# Designing a minibinder for an Mrr-like N-terminal domain

This site mixes exposed hydrophobic side chains with charges of both signs, so a binder must cover nonpolar surface while accommodating the polar groups around it. The target is a restriction system protein Mrr-like N-terminal domain-containing protein from Lactobacillaceae, and the binder is a helical protein of 92 residues.

Target sequence: MFDYTTATRDQKEEFLQDKILICLQATKQPMTNAQIREYLLKHVDELPANVTKLTTSKKGSVYSDFQIRVNMSITSLYKGGLVDHPKRGVTELTQLGKSINLNTGRKHMHKLIVEGWQK

Starting binder: LREVIRYLEKELEKAKKRPPDDIVEELYFLYKQAEDYEHNLNPEERKALYEIMEELEKLMKEAKKVLGEDWDEDDDVLQAAIDAMMDELADN

All structures and effects on binding are computed estimates, presumably reasonable but never measured. Each trial modifies the best design so far, called the parent.

## 1. K32R + V77I + D83H

With K32R + V77I + D83H, the design ranks lower than the start, which remains the parent. In helix 2, Arg32 keeps the lysine's salt bridge to target Glu13 but leaves target Met72. In helix 4, Ile77 and His83 retain their predecessors' partners, while binder Glu73 loses its hydrogen bond to target Gln67. No single replacement can be blamed.

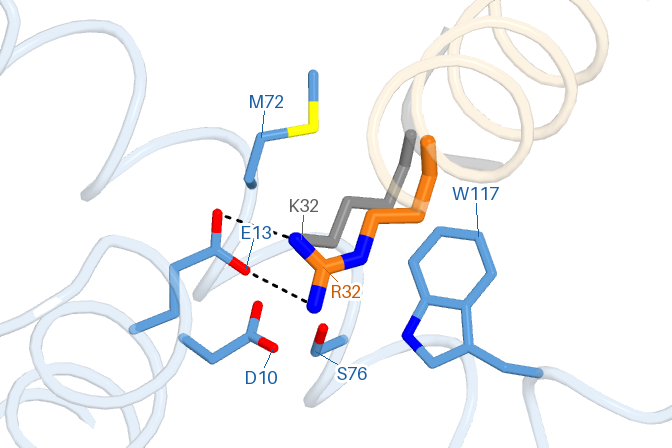
K32R, with the old side chain gray, the new one orange, and target Asp10, Glu13, Met72 and Trp117 blue. These views use one predicted model apiece and draw its polar contacts as dashes; the text counts only contacts that most of the models share.

## 2. K32R + K61H + D83H

K32R + K61H + D83H is predicted to improve binding and becomes the parent. Arg32 now bridges both target Asp10 and Glu13, as its broad guanidinium group allows, while still lying against target Met72 and Trp117. His83 adds packing to its hydrogen bond with target Ser61, and His61 in helix 3 has no lasting target contact. Trial 1 shares K32R and D83H, so the difference lies in keeping Val77, adding His61, or both.

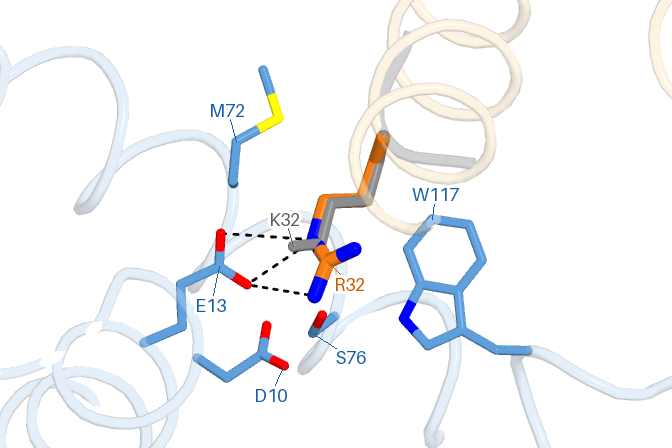
K32R beside target Asp10, Glu13, Met72 and Trp117.

## 3. E57D

The modelled interface deteriorates sharply with E57D. Binder Glu57 in helix 3 rests against target Lys59 and forms a salt bridge with it, whereas aspartate only grazes it. Binder Tyr28 also loses target Asn71. Since the charge is unchanged, the missing reach probably matters.

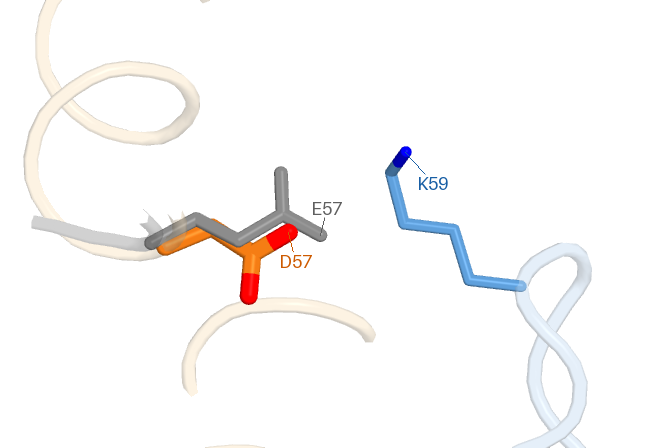
E57D beside target Lys59.

## 4. F29Y + R32E + L78K

F29Y + R32E + L78K ranks far lower, and the binder cannot be placed reliably. In the parent, Phe29 of helix 2 sits among target Thr75, Tyr78, Lys79 and Trp117, and Leu78 of helix 4 skims target Met72. Both positions become more polar, and Glu32 would face the acids that arginine pairs with. Repulsion is a plausible cause, but it is not isolated.

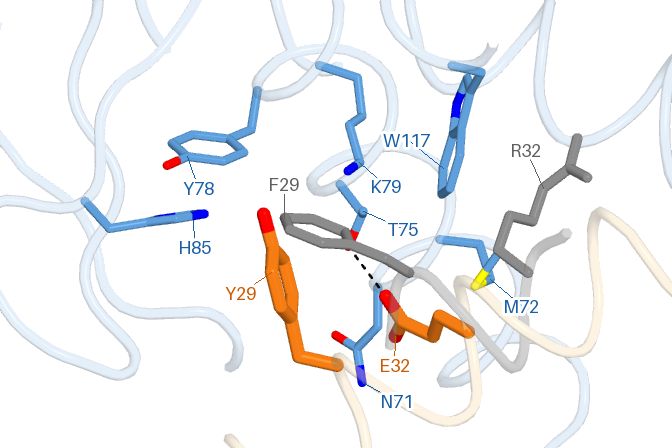
R32E and F29Y with target Met72, Thr75, Tyr78, Lys79 and Trp117.

## 5. D72N + E73K + L78T

D72N + E73K + L78T is predicted to impair binding severely, leaving the binding mode uncertain. The parent's loop residue Asp72 pairs with target Arg88, and Glu73 in helix 4 with target Arg37. Neutralizing one acid and reversing the other presumably spoils this charge match, though Thr78 may contribute.

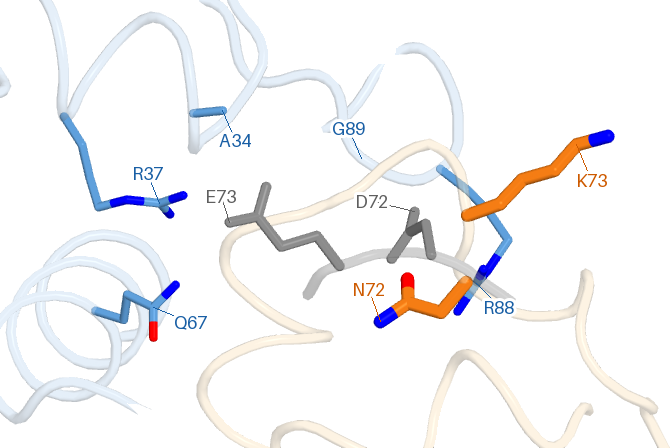
D72N and E73K laid onto the parent's pose, near target Arg37, Gln67 and Arg88.

## 6. E25Q + D75A + A81G

The design carrying E25Q + D75A + A81G ranks lower. Position 25 in helix 2 trades contact with target Tyr78 for a hydrogen bond to target His85. In helix 4, Ala75 gives up the salt bridge to target Arg88, and Gly81 lacks the methyl that meets target Ile68. The new bond apparently does not repay these losses.

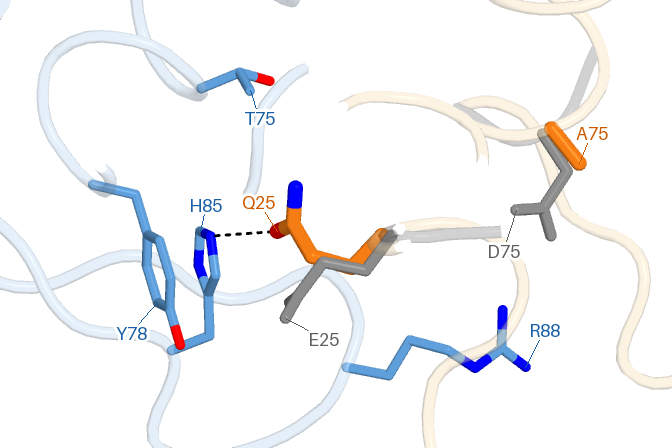
E25Q and D75A with target Tyr78, His85 and Arg88.

## 7. Q33D

Q33D alone is predicted to impair binding greatly. Gln33 in helix 2 lies against target Trp117, which aspartate scarcely reaches, and binder Arg32 loses its packing against target Glu13. A short, charged side chain seems a poor cover for the indole ring.

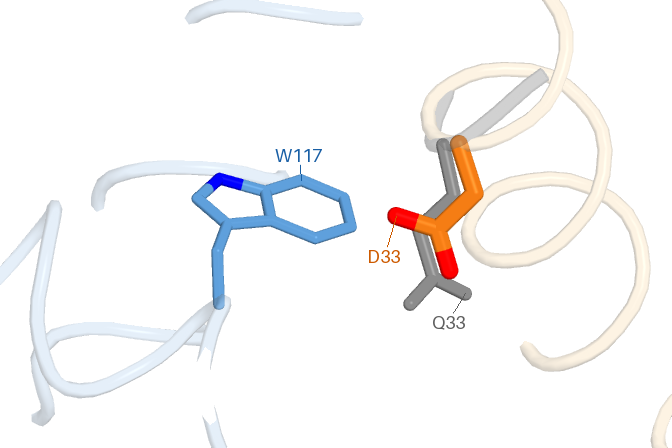
Q33D beside target Trp117.

## 8. V24A + Y28L + D70E

Under V24A + Y28L + D70E, the modelled interface deteriorates badly. Leu28 in helix 2 contacts target Met72 and Thr75 but cannot supply tyrosine's hydrogen bond to target Asn71. Ala24 loses only a marginal contact with target Arg88, and loop residue Glu70 preserves the backbone hydrogen bond to that arginine. Y28L is therefore the likeliest cause, though it is not tested alone.

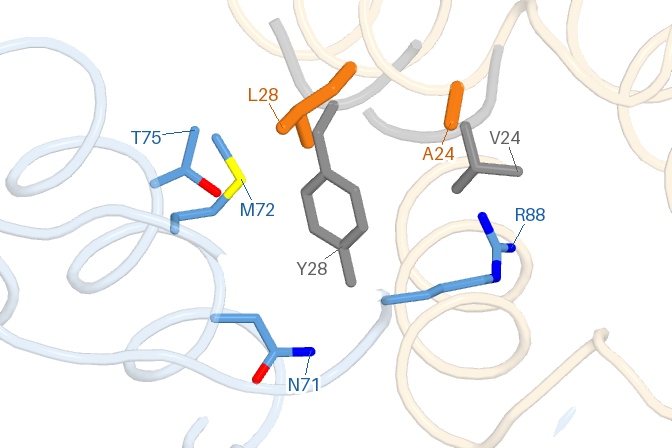
Y28L and V24A with target Asn71, Met72, Thr75 and Arg88.

## 9. R32A + E38Y + A81L

R32A + E38Y + A81L ranks much lower. Ala32 retains only target Trp117, forfeiting the bridges to target Asp10 and Glu13, and loop residue Tyr38 abandons the bridge to target Arg9. Leu81 still meets target Ile68. Lost charge pairing is the simplest inference, although the extra bulk at 81 could also matter.

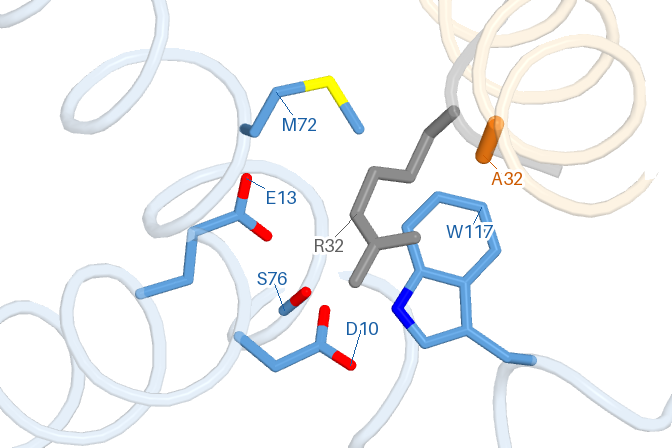
R32A with target Asp10, Glu13, Met72 and Trp117.

## 10. E38K

The single replacement E38K is predicted to impair binding strongly. The loop glutamate pairs with target Arg9, whereas lysine finds no stable partner. Binder Asp36 takes up that arginine, but binder Arg32 now sits close to its positive charge. Together with trial 9, this suggests that position 38 needs an acid.

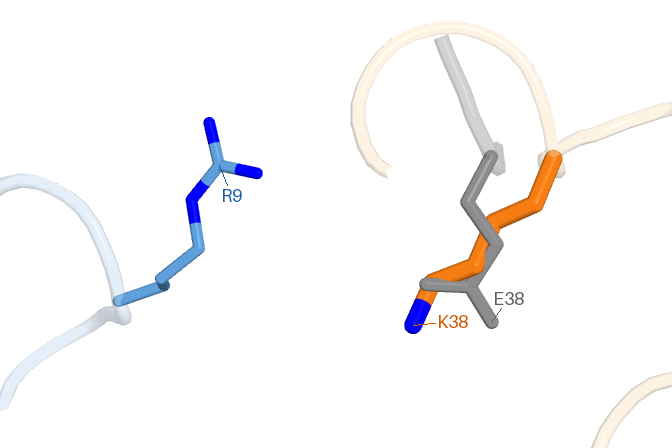
E38K beside target Arg9.

## 11. A81S + H83Q + M86W

With A81S + H83Q + M86W, all in helix 4, the design ranks far lower. Ser81 brings a polar hydroxyl to target Ile68. Gln83 keeps the hydrogen bond to target Ser61 but loses histidine's packing there and against target Lys59, and Trp86 drops methionine's contact with that lysine. A hydrogen bond alone seems insufficient to hold this region.

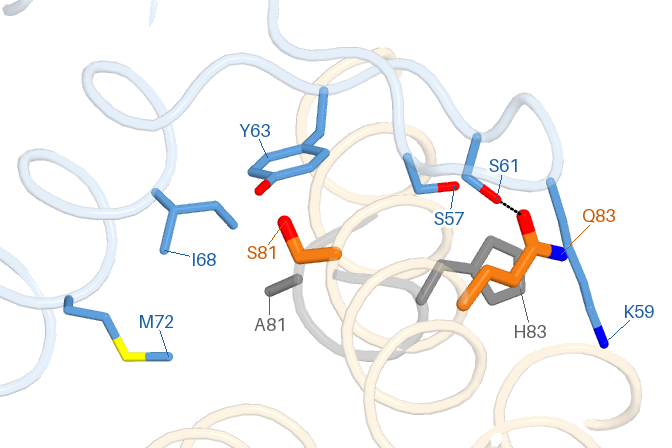
H83Q and A81S with target Lys59, Ser61, Tyr63 and Ile68.

## 12. E73M + D75L + A84G

The modelled interface deteriorates greatly with E73M + D75L + A84G, and the binder shifts on the target. Hydrophobic residues at 73 and 75 lose the salt bridges to target Arg37 and Arg88 and find no substitutes. Farther along helix 4, Gly84 hardly meets target Tyr63, where alanine fits closely. Glycine may also loosen the helix.

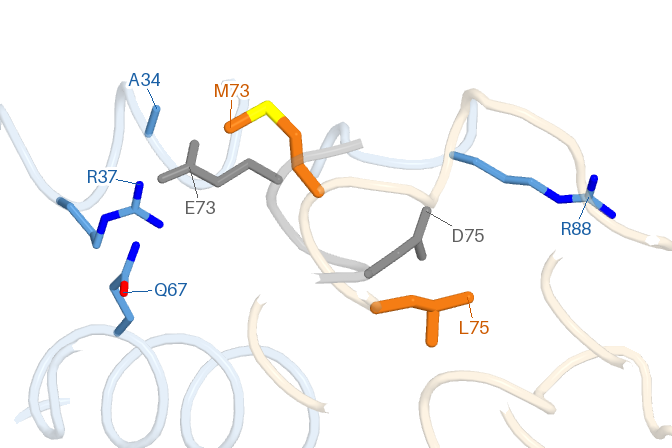
E73M and D75L with target Arg37, Gln67 and Arg88.

## 13. Q79L

Q79L ranks higher and is carried forward in the new parent. Neither side chain at this helix 4 position makes steady contact with the target, so direct contacts do not explain the gain. Elsewhere, binder Glu25 gains a hydrogen bond to target Tyr78 and binder Asp87 reaches target Ser57, while binder Asp22 loses target Arg88. Leucine may act by stabilizing the helix.

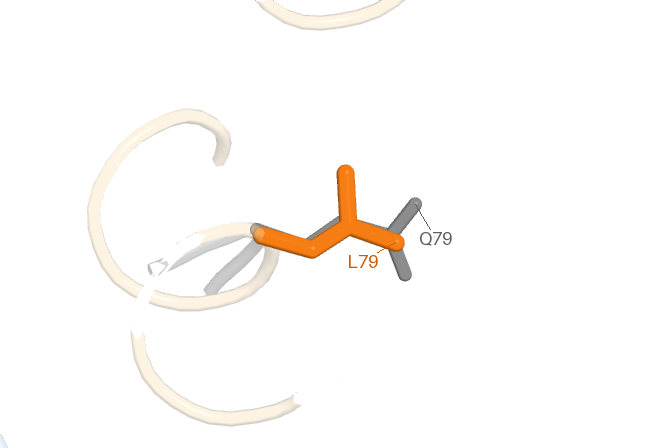
Q79L, with no target residue near enough to be drawn.

## 14. Y28T + F29D + Y37K

Y28T + F29D + Y37K, all in helix 2, is predicted to impair binding. Thr28 keeps target Met72 but loses target Asn71. Asp29 exchanges phenylalanine's broad packing for a salt bridge to target Lys79, while position 37 stays off the interface. An ion pair apparently cannot make up for the lost aromatic surface.

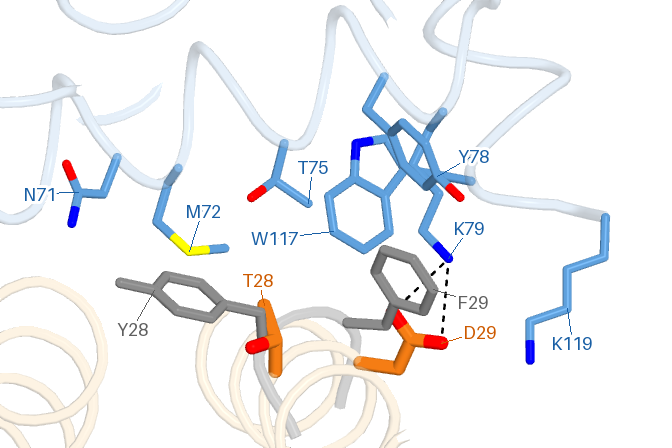
F29D and Y28T with target Asn71, Met72, Tyr78, Lys79 and Trp117.

## 15. A48K + D72T + V77I

The combination A48K + D72T + V77I ranks lower. Position 48 in helix 3 has no regular target partner before or after, and Thr72 touches target Arg88 without the salt bridge. Ile77 keeps valine's neighbors, target Gln67, Ile68 and Asn71, but binder Tyr28 loses that asparagine. Both trials containing V77I rank lower, which hints at crowding without proving it.

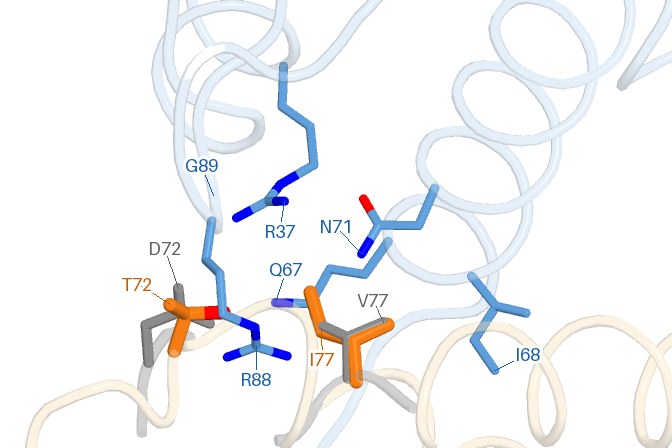
V77I and D72T with target Gln67, Ile68, Asn71 and Arg88.

## 16. R32K + E54D + H83K

After R32K + E54D + H83K, the modelled interface deteriorates steeply. Lys32 preserves the bridges to target Asp10 and Glu13, with less packing, and Asp54 in helix 3 makes no lasting contact. Lys83 loses histidine's hydrogen bond to target Ser61 and its contact with target Lys59. The local losses are greatest at 83, perhaps because the lysines repel each other.

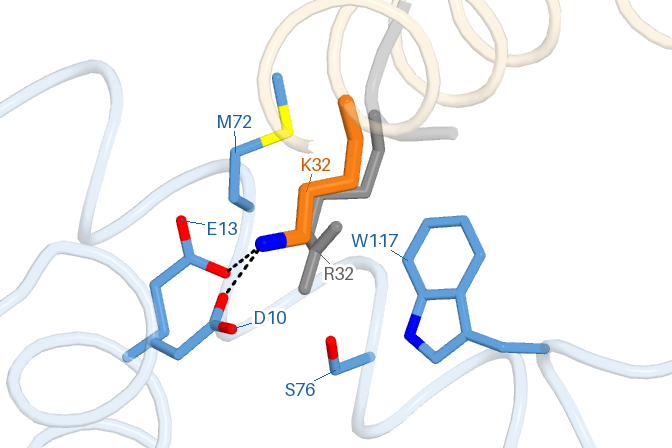
R32K with target Asp10, Glu13, Met72 and Trp117.

## 17. E54D

E54D leaves the ranking essentially unchanged, and the parent is kept. Glu54 has no steady target partner, and aspartate merely brushes target Lys59. This tolerance points to R32K, H83K or both as the cause of the decline in trial 16.

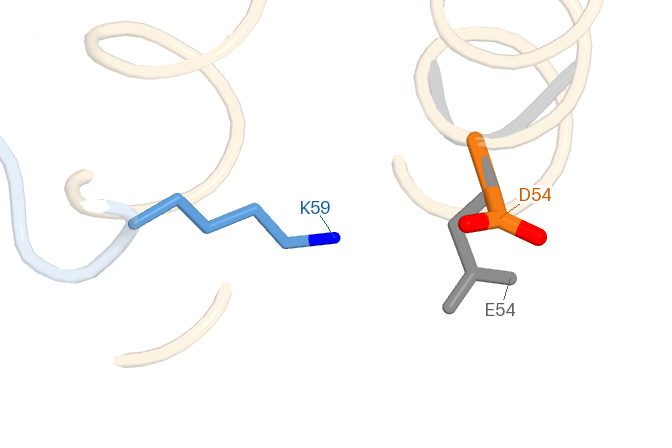
E54D beside target Lys59.

## The best design and what the target favors

The best design comes from trial 13 and carries K32R + K61H + Q79L + D83H. It ranks higher than the start, and its interface is predicted with confidence.

Final binder: LREVIRYLEKELEKAKKRPPDDIVEELYFLYRQAEDYEHNLNPEERKALYEIMEELEKLMHEAKKVLGEDWDEDDDVLLAAIHAMMDELADN

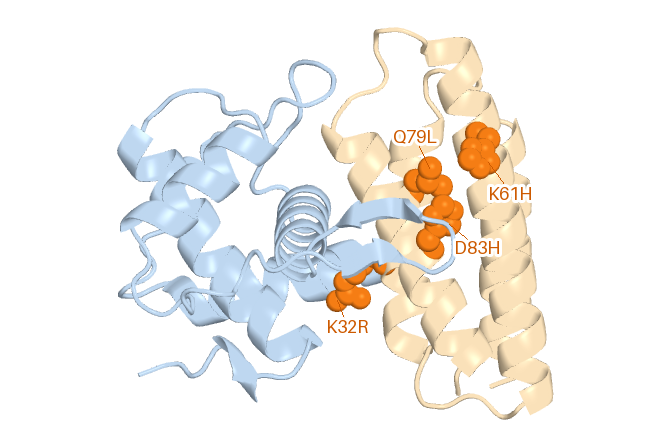
The final complex, with the target pale blue, the binder pale orange and side chains changed from the start as orange spheres.

On binder helix 2, the predictions favor aromatic Tyr28 and Phe29 over the target surface around Met72 and Tyr78, neutral Gln33 against target Trp117, and Arg32 spanning target Asp10 and Glu13. Around this core they favor acids that reach the target's basic residues: binder Glu38 for Arg9, Glu57 for Lys59, Glu73 for Arg37, and Asp72 and Asp75 for Arg88. On helix 4, they favor compact Val77, Ala81 and Ala84, with His83 and Met86 beside target Lys59 and Leu79 outside the interface.

Single replacements support the choices at 33, 38, 57 and 79, while the rest are inferred from combinations. The predictions argue against removing or reversing the paired charges, shortening Glu57, putting aspartate at 33, stripping the aromatic rings, or replacing the interface alanines with glycine.